The site on this cysteine methyltransferase poses a problem of mixed chemistry. Its helices and loops place leucines and alanines among arginines and acidic residues, so a binder has to cover nonpolar surface while leaving nearby charges either paired or in water. The binder here is a nanobody, numbered sequentially along its chain, as is the target. All the structures and outcomes described are computed predictions, not experimental measurements.

Target sequence: MDQLYFERSKRQLLRDALRPNEQRDLAFRRMILSIPSGKVSTYGAVAAAAGYPRYHRAVARLLRTDPADSLPWQRVLGAGGEIKLRGAAAKEQRARLKLEGVAFISGRVDMNQFEHILAPWQVYRTE

Starting nanobody: QVQLQESGGGLVQPGGSLRLSCAASGSISSLYRMGWYRQDPGKGRELVALIYNNGKTDYAGSVKGRFTISRDNAKNTVYLEMSSLKPEDTAVYYCNAIKIDSRLNVYLFWGQGTQVTVSS

Predicted complex (target, then binder):
């Protein structure tokens, strides 16, 4: 049996059952979960790796609405290593990253050292 | 594994009512969402109603106001109460469950379906 045909059939069943925004948000969650401790990524890189390259704002919305500590939200930053959160949340993000060994230069994460390059999410990985 | 058992289908006159049940068993502690889909011969399955783990519900526009989805957590059973039934509601109705584990693996489960026929 053709393995690619099997994988396409699994994708079709999942697509039929999941709503489009559910499929997207799950892809985002999987990308974020894959970021190792001591490394970071960006909202844009998460969105692009998940297969939704213009949806960086939806990544941010997901992280605001997901339960606390269900994902390593502290590891997701703005472009250039910028903390986009404000107030107490920004302080918490910085503190968590420092505990993971992430270094800051002029208030931004040193992306040359700490950026994790996300592998593009393939539909076959969701099954 | 999650097993889904539908019941409650049958033949009913236009304007009548039916209640479908879907009992879930097995490894059900991490269920994210359950719902009902229906399928006409020769067509794909279409969404009818959803109920999420947090109790939120959603409905297809064609059934809103006539169908109600609910859950009895003690029995791990989801119900679809259908009223004001029309011939267009004739279909096989399938229960669906989505489980998301702590590693974010997504698991899809379907029942075998129950026939609903609305005819004079």
């Amino acid at each position: 049996m053709d393995q690619l045909y099997f994988e396409r059939s699994k994708r079709q069943l999942l697509r039929d059952a999941l709503r489009p925004n559910e499929q997207r948000d799950l892809a985002f969650r999987r990308m974020i979960l894959s970021i190792p401790s001591g490394k970071v990524s960006t909202y844009g890189a998460v969105a692009a790796a998940a297969g939704y390259p213009r949806y960086h704002r939806a990544v941010a919305r997901l992280l605001r609405t997901d339960p606390a500590d269900s994902l390593p939200w502290q590891r997701v930053l703005g472009a250039g290593g910028e903390i986009k959160l404000r107030g107490a949340a920004a302080k918490e993000q910085r503190a968590r990253l420092k505990l993971e060994g992430v270094a800051f230069i002029s208030g931004r994460v040193d992306m040359n050292q700490f950026e994790h390059i996300l592998a593009p999410w393939q539909v076959y990985r969701t099954e | 594994q999650v097993q889904l058992q539908e019941s409650g289908g049958g033949l009913v006159q236009p304007g009548g009512s039916l209640r479908l049940s879907c009992a879930a068993s097995g490894s059900i502690s991490s269920l994210y969402r359950m719902g009902w889909y229906r399928q006409d011969p020769g067509k794909g399955r279409e969404l009818v109603a959803l109920i999420y783990n947090n109790g939120k519900t959603d409905y297809a526009g064609s059934v809103k106001g006539r169908f109600t989805i609910s859950r009895d957590n003690a029995k791990n059973t989801v119900y679809l109460e259908m009223s004001s039934l029309k011939p267009e509601d004739t279909a096989v109705y399938y229960c669906n469950a989505i489980k998301i584990d702590s590693r974010l693996n997504v698991y899809l489960f379907w029942g075998q379906g129950t026939q609903v026929t609305v005819s004079s």

In the starting model, the binder's Arg33 and Asp58 form salt bridges with the target's Glu22 and Arg19. Binder Tyr37 hydrogen bonds to the backbone of target Ala17, and Tyr52 to target Glu22. From CDR3, Ile98, Leu104, Val106 and Leu108 lie against the target's helical face. Each variant is built on the running best and compared with it.

## Variant 1: R33H

Binder Arg33, in CDR1, pairs with target Glu22 and hydrogen bonds to the backbone of target Ala17. With histidine there, the nanobody is predicted to bind worse, so the starting design stays. The model finds no reliable placement for the variant. Histidine is shorter and mostly neutral, and probably cannot serve both partners.

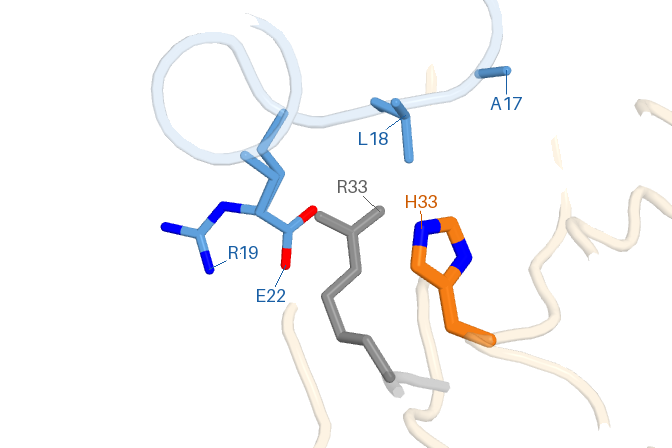
R33H beside target Ala17, Leu18, Arg19 and Glu22, with the old side chain gray, the new one orange and the target's residues blue. Dashes in these pictures mark polar contacts in a single prediction; the text counts only contacts that most of the models share.

## Variant 2: L31F

Leu31, also in CDR1, makes no consistent contact with the target. Phenylalanine is predicted to boost binding greatly, and this variant becomes the running best.

Phe31 has no consistent contact either, but the pose shifts, and its neighbor Tyr32 now rests on target Leu26, Arg29 and Ala68. The binder gives up Tyr52's hydrogen bond to Glu22, Ile98's packing on Leu18 and Leu104's on Arg29. The effect looks indirect: the larger ring may settle CDR1 in a shape that presents Tyr32 to the target.

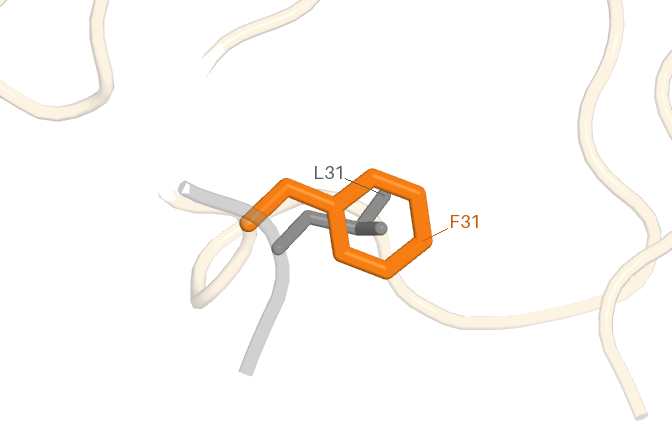
L31F with the old binder overlaid on the new pose, and no target residue near enough to draw.

## Variant 3: L104I

Leu104, in CDR3, lies against target Arg30, Leu33 and Ser34, and its backbone hydrogen bonds to Arg30. The isoleucine variant is predicted to bind far worse and is dropped. It has no dependable pose. The two residues are isomers, so shape is the likely issue: isoleucine branches at the beta carbon, where it could crowd the helix or strain the loop.

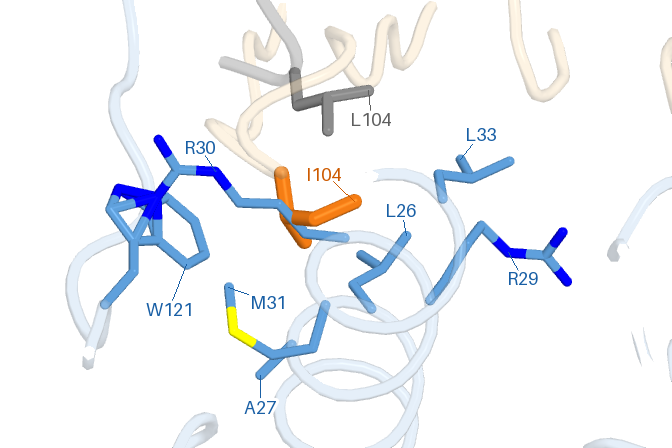
L104I overlaid on the earlier pose, near target Arg29, Arg30 and Leu33.

## Variant 4: I100N

Binder Ile100, in CDR3, packs against target Arg29. Asparagine is predicted to diminish binding sharply, and Ile100 is kept. The model cannot place this variant with confidence. Arginine has a hydrocarbon stem beneath its charged tip, and a polar amide is probably a poor partner for that surface.

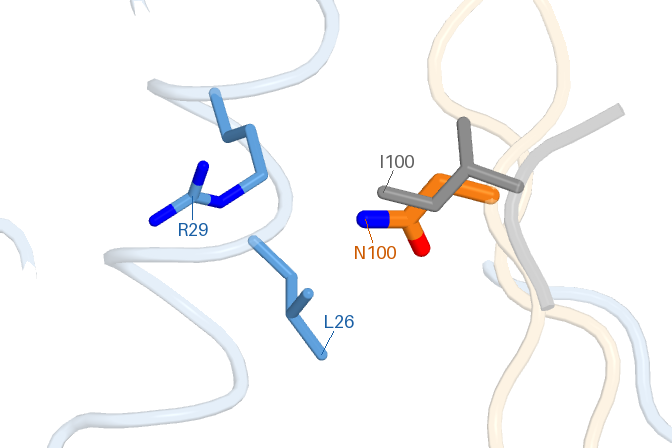
I100N overlaid on the earlier pose, beside target Leu26 and Arg29.

## Variant 5: Y107R

Tyr107 sits in CDR3 without a lasting target contact. Arginine is predicted to leave binding about the same, so the running best stands. Arg107 only grazes target Glu127. Opposite charges meeting this loosely probably stay hydrated and contribute little.

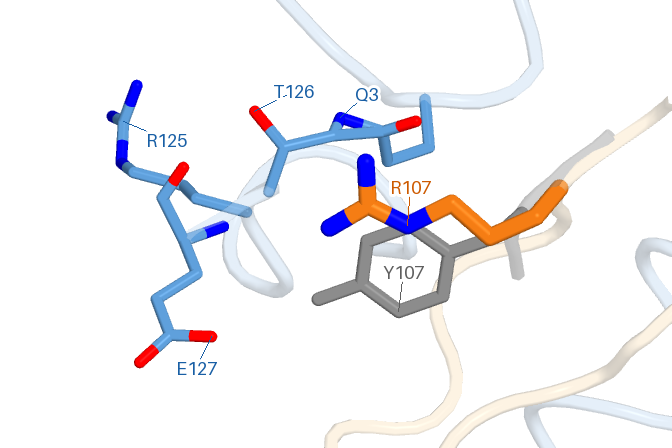
Y107R near target Gln3, Arg125, Thr126 and Glu127.

## Variant 6: I100S

Here serine replaces the binder's Ile100, which leans on target Arg29. Once more the variant is predicted to bind much worse, and it is set aside. No convincing pose emerges. Two polar residues of different sizes give the same result, which suggests that this position needs nonpolar bulk.

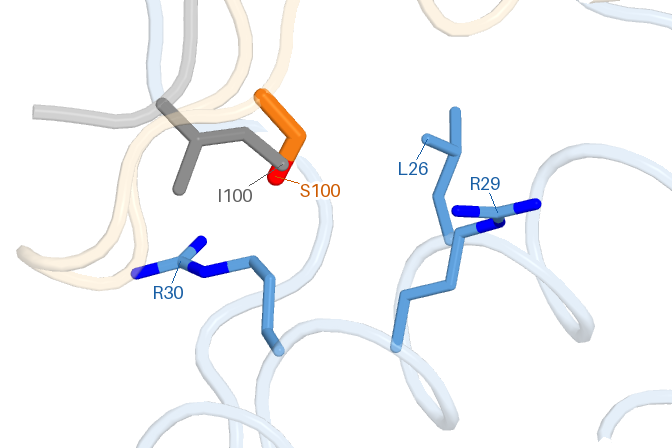
I100S with target Leu26, Arg29 and Arg30.

## Variant 7: L104T

Threonine takes the place of binder Leu104, which contacts target Arg30, Leu33 and Ser34. This edit is predicted to diminish binding severely and is not kept. The pose is again uncertain. Threonine shares isoleucine's beta branch and offers less nonpolar surface, consistent with a poor fit for branching next to this stretch of backbone.

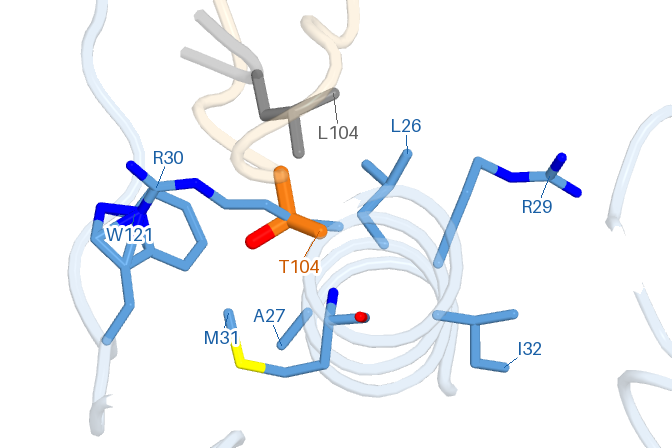
L104T overlaid on the earlier pose, near target Leu26, Arg29 and Arg30.

## Variant 8: N54K

Asn54, in CDR2, hydrogen bonds to the backbone of target Pro67 and Ala68 and packs on Ala68. With lysine, the binder is predicted to bind better, and N54K joins L31F in the running best.

Lys54 gives up those hydrogen bonds and lies along target Ala68 and Asp69. Its length lets it follow the loop, and its positive charge plausibly suits the aspartate, although the model shows no salt bridge.

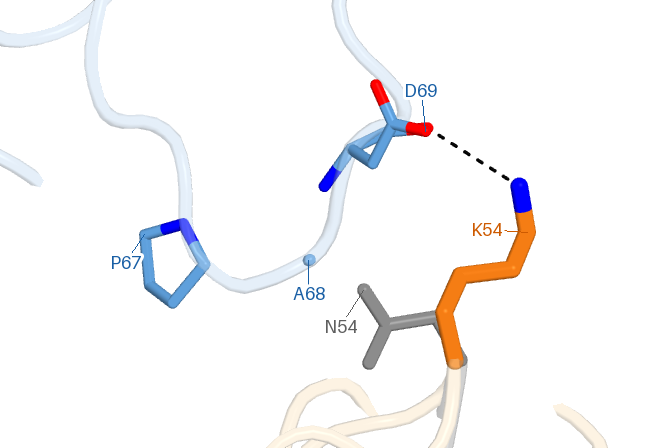
N54K beside target Pro67, Ala68 and Asp69.

## Variant 9: R33D and I98L

Binder Arg33 holds target Glu22 and the Ala17 backbone, while Ile98, in CDR3, now just brushes target Leu18 and Glu22. Together the edits are predicted to diminish binding greatly, and neither is kept. The variant has no reliable pose. An aspartate facing Glu22 would turn attraction into repulsion, a natural suspect, but the two edits cannot be separated here.

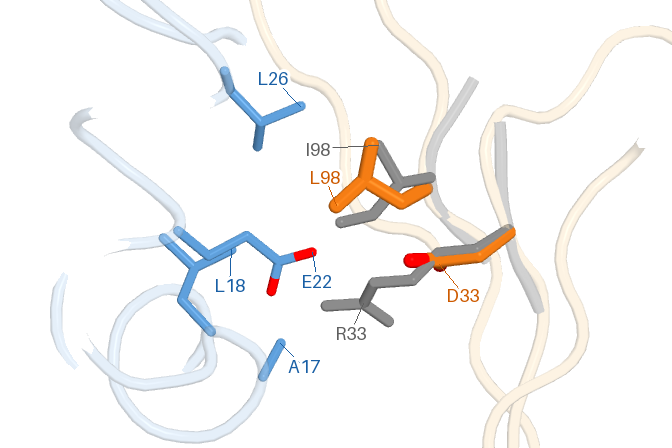
R33D and I98L overlaid on the earlier pose, with target Ala17, Leu18, Glu22 and Leu26.

## Variant 10: V106L

Val106, in CDR3, rests on target Arg30 in the running best. The leucine variant is predicted to bind about equally well, so valine stays. Leu106 touches target Leu26 instead, apparently trading one nonpolar contact for another of similar worth.

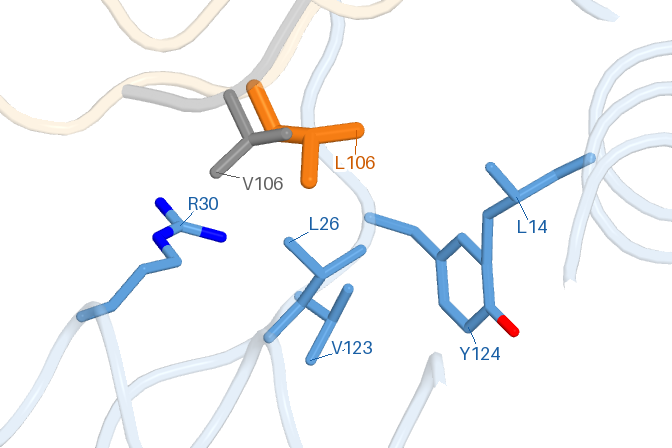
V106L among target Leu14, Leu26, Arg30, Val123 and Tyr124.

## Variant 11: L104G

Glycine removes the side chain of binder Leu104, which now packs on target Leu33 and Ser34 while its backbone bonds to Arg30. The variant is predicted to bind worse and is not carried forward.

Gly104 only skims Arg30 and Leu33. Binder Asn105 gains a hydrogen bond to Arg30 and Leu108 gains contact with target Leu13, but Tyr32 leaves target Leu26, and framework Arg45 loses its hold on target Asp16. The penalty is milder than with isoleucine or threonine, suggesting that an empty space is easier to accommodate than an ill-fitting branch.

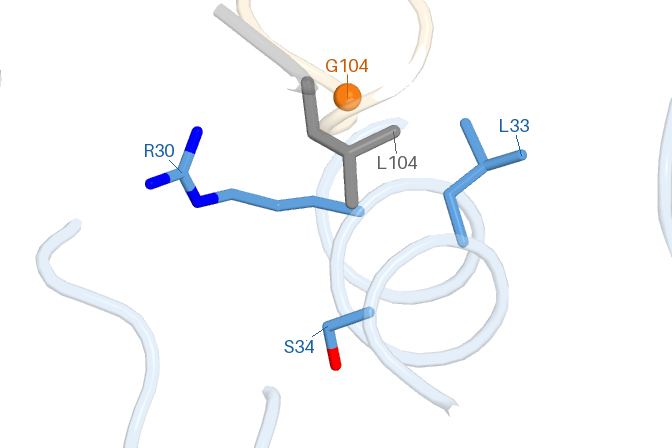
L104G with target Arg30, Leu33 and Ser34.

## Variant 12: D58L and I98L

Asp58, in CDR2, forms a salt bridge with target Arg19, and binder Ile98 lightly touches target Leu18 and Glu22. The double variant is predicted to bind far worse, leaving the running best unchanged.

Leu58 packs on Arg19 without pairing its charge, and Leu98 packs on Leu18. The pose shifts: binder Tyr52 regains Glu22 and Leu104 lies on Arg29 and Arg30, while Tyr32 loses Leu26, Arg29 and Ala68. This largely undoes the rearrangement seen with L31F. The lost salt bridge may be responsible, but I98L is never tested alone and could contribute.

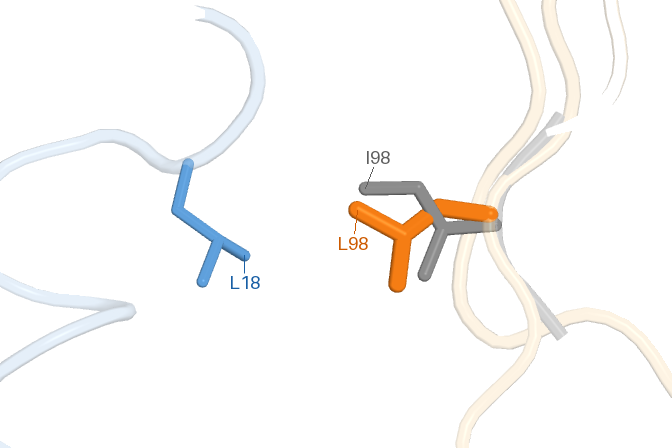
I98L beside target Leu18, with the old binder overlaid on the new pose.

## Variant 13: R33N and L104W

These edits alter the binder's link to target Glu22 and Ala17 through Arg33, and to target Arg30, Leu33 and Ser34 through Leu104. The pair is predicted to diminish binding heavily and is discarded. The model settles on no trustworthy pose. Asparagine lacks arginine's reach and charge, and tryptophan may be too bulky against the helix. Either could explain the result.

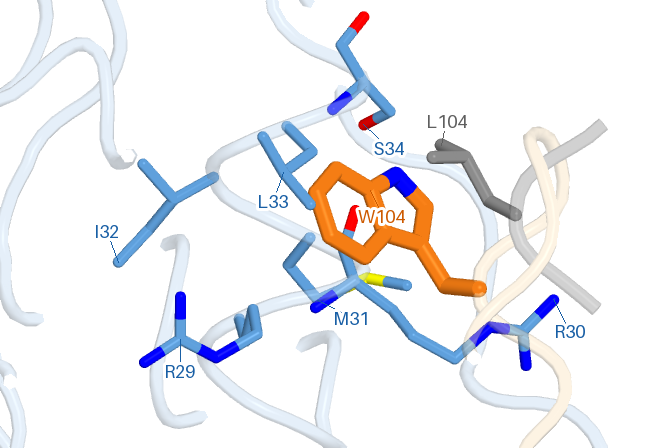
L104W overlaid on the earlier pose, near target Arg29, Arg30, Leu33 and Ser34.

## Variant 14: Y32D

Binder Tyr32 spans target Leu26, Arg29 and Ala68. With aspartate, the nanobody is predicted to bind much worse, so tyrosine remains. The variant cannot be placed with confidence. An acid might seem a good match for Arg29, but this patch probably needs a broad ring that can also cover the leucine and alanine.

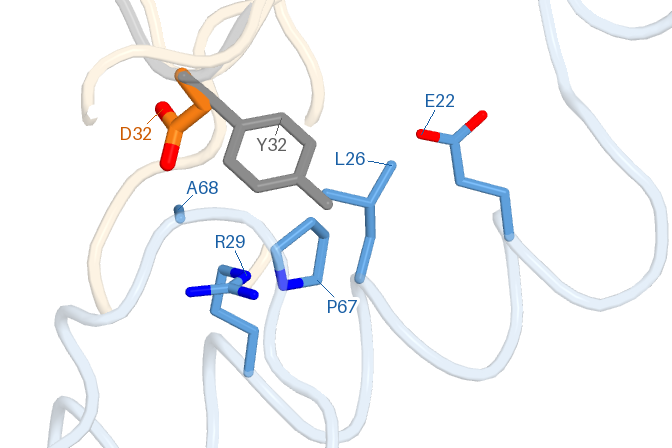
Y32D overlaid on the earlier pose, with target Glu22, Leu26, Arg29, Pro67 and Ala68.

## Variant 15: N53S and Y107F

Neither Asn53, in CDR2, nor Tyr107, in CDR3, makes a consistent target contact. These edits together are predicted to boost binding, and both enter the running best.

The pose shifts, with Ser53 just reaching target Ala68 and Phe107 packing on target Gln3. A smaller residue by the loop and a ring without its hydroxyl may allow a closer fit, though neither edit can be credited alone.

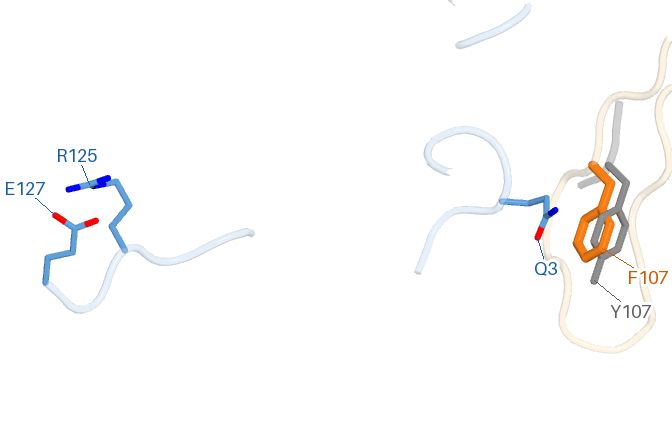
Y107F near target Gln3, Arg125 and Glu127.

## Variant 16: S53D and F107Y

Binder Ser53 grazes target Ala68, and Phe107 rests on target Gln3. Changing both gives a variant that is predicted to bind far worse, and the running best holds.

Neither new residue keeps a steady contact. The pose moves, restoring binder Tyr52 to Glu22 and Leu104 to Arg29 while pulling Tyr32 off all its partners. Since Tyr107 coexisted with those Tyr32 contacts earlier, Asp53 is the likelier cause, perhaps because its charge sits poorly near the loop bearing target Asp69.

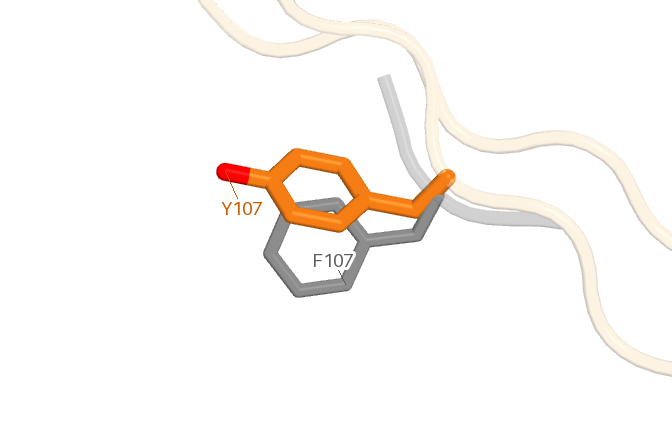
F107Y with the old binder overlaid on the new pose, and no target residue near enough to draw.

## The best design

Variant 15 is the best overall, carrying L31F, N53S, N54K and Y107F. It is predicted to bind far better than the starting nanobody, and its interface is modelled with confidence.

Final sequence: QVQLQESGGGLVQPGGSLRLSCAASGSISSFYRMGWYRQDPGKGRELVALIYSKGKTDYAGSVKGRFTISRDNAKNTVYLEMSSLKPEDTAVYYCNAIKIDSRLNVFLFWGQGTQVTVSS

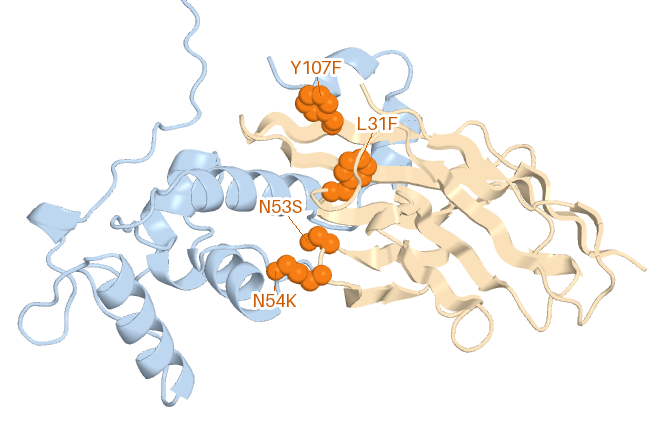
The whole final complex, with the target pale blue, the binder pale orange and the side chains that differ from the start as orange spheres.

## What this target wants

The predictions favor a binder that pairs the charges on target Arg19 and Glu22 and covers the neighboring helical face with well-fitted nonpolar groups. Binder Arg33 supplies the reach and charge for Glu22 and the Ala17 backbone, and Asp58 answers Arg19. Against the helix, the preference is for the ring of Tyr32, supported indirectly by Phe31, for nonpolar bulk at 100, and for leucine specifically at 104. Position 106 accepts valine or leucine.

At the edges, the models favor Lys54, which packs on target Asp69 and bonds to its backbone, and Ser53 together with Phe107. Framework Tyr37, Arg45 and Trp110 also cover the target's Leu13, Asp16 and Ala17, though no variant tests them.

The predictions argue against replacing Arg33 with shorter residues, putting polar residues at 100, beta branching or glycine at 104, and an acid at 32 or, less certainly, at 53. New contacts elsewhere do not make up the predicted loss in any variant that lifts Tyr32 off its patch on the target.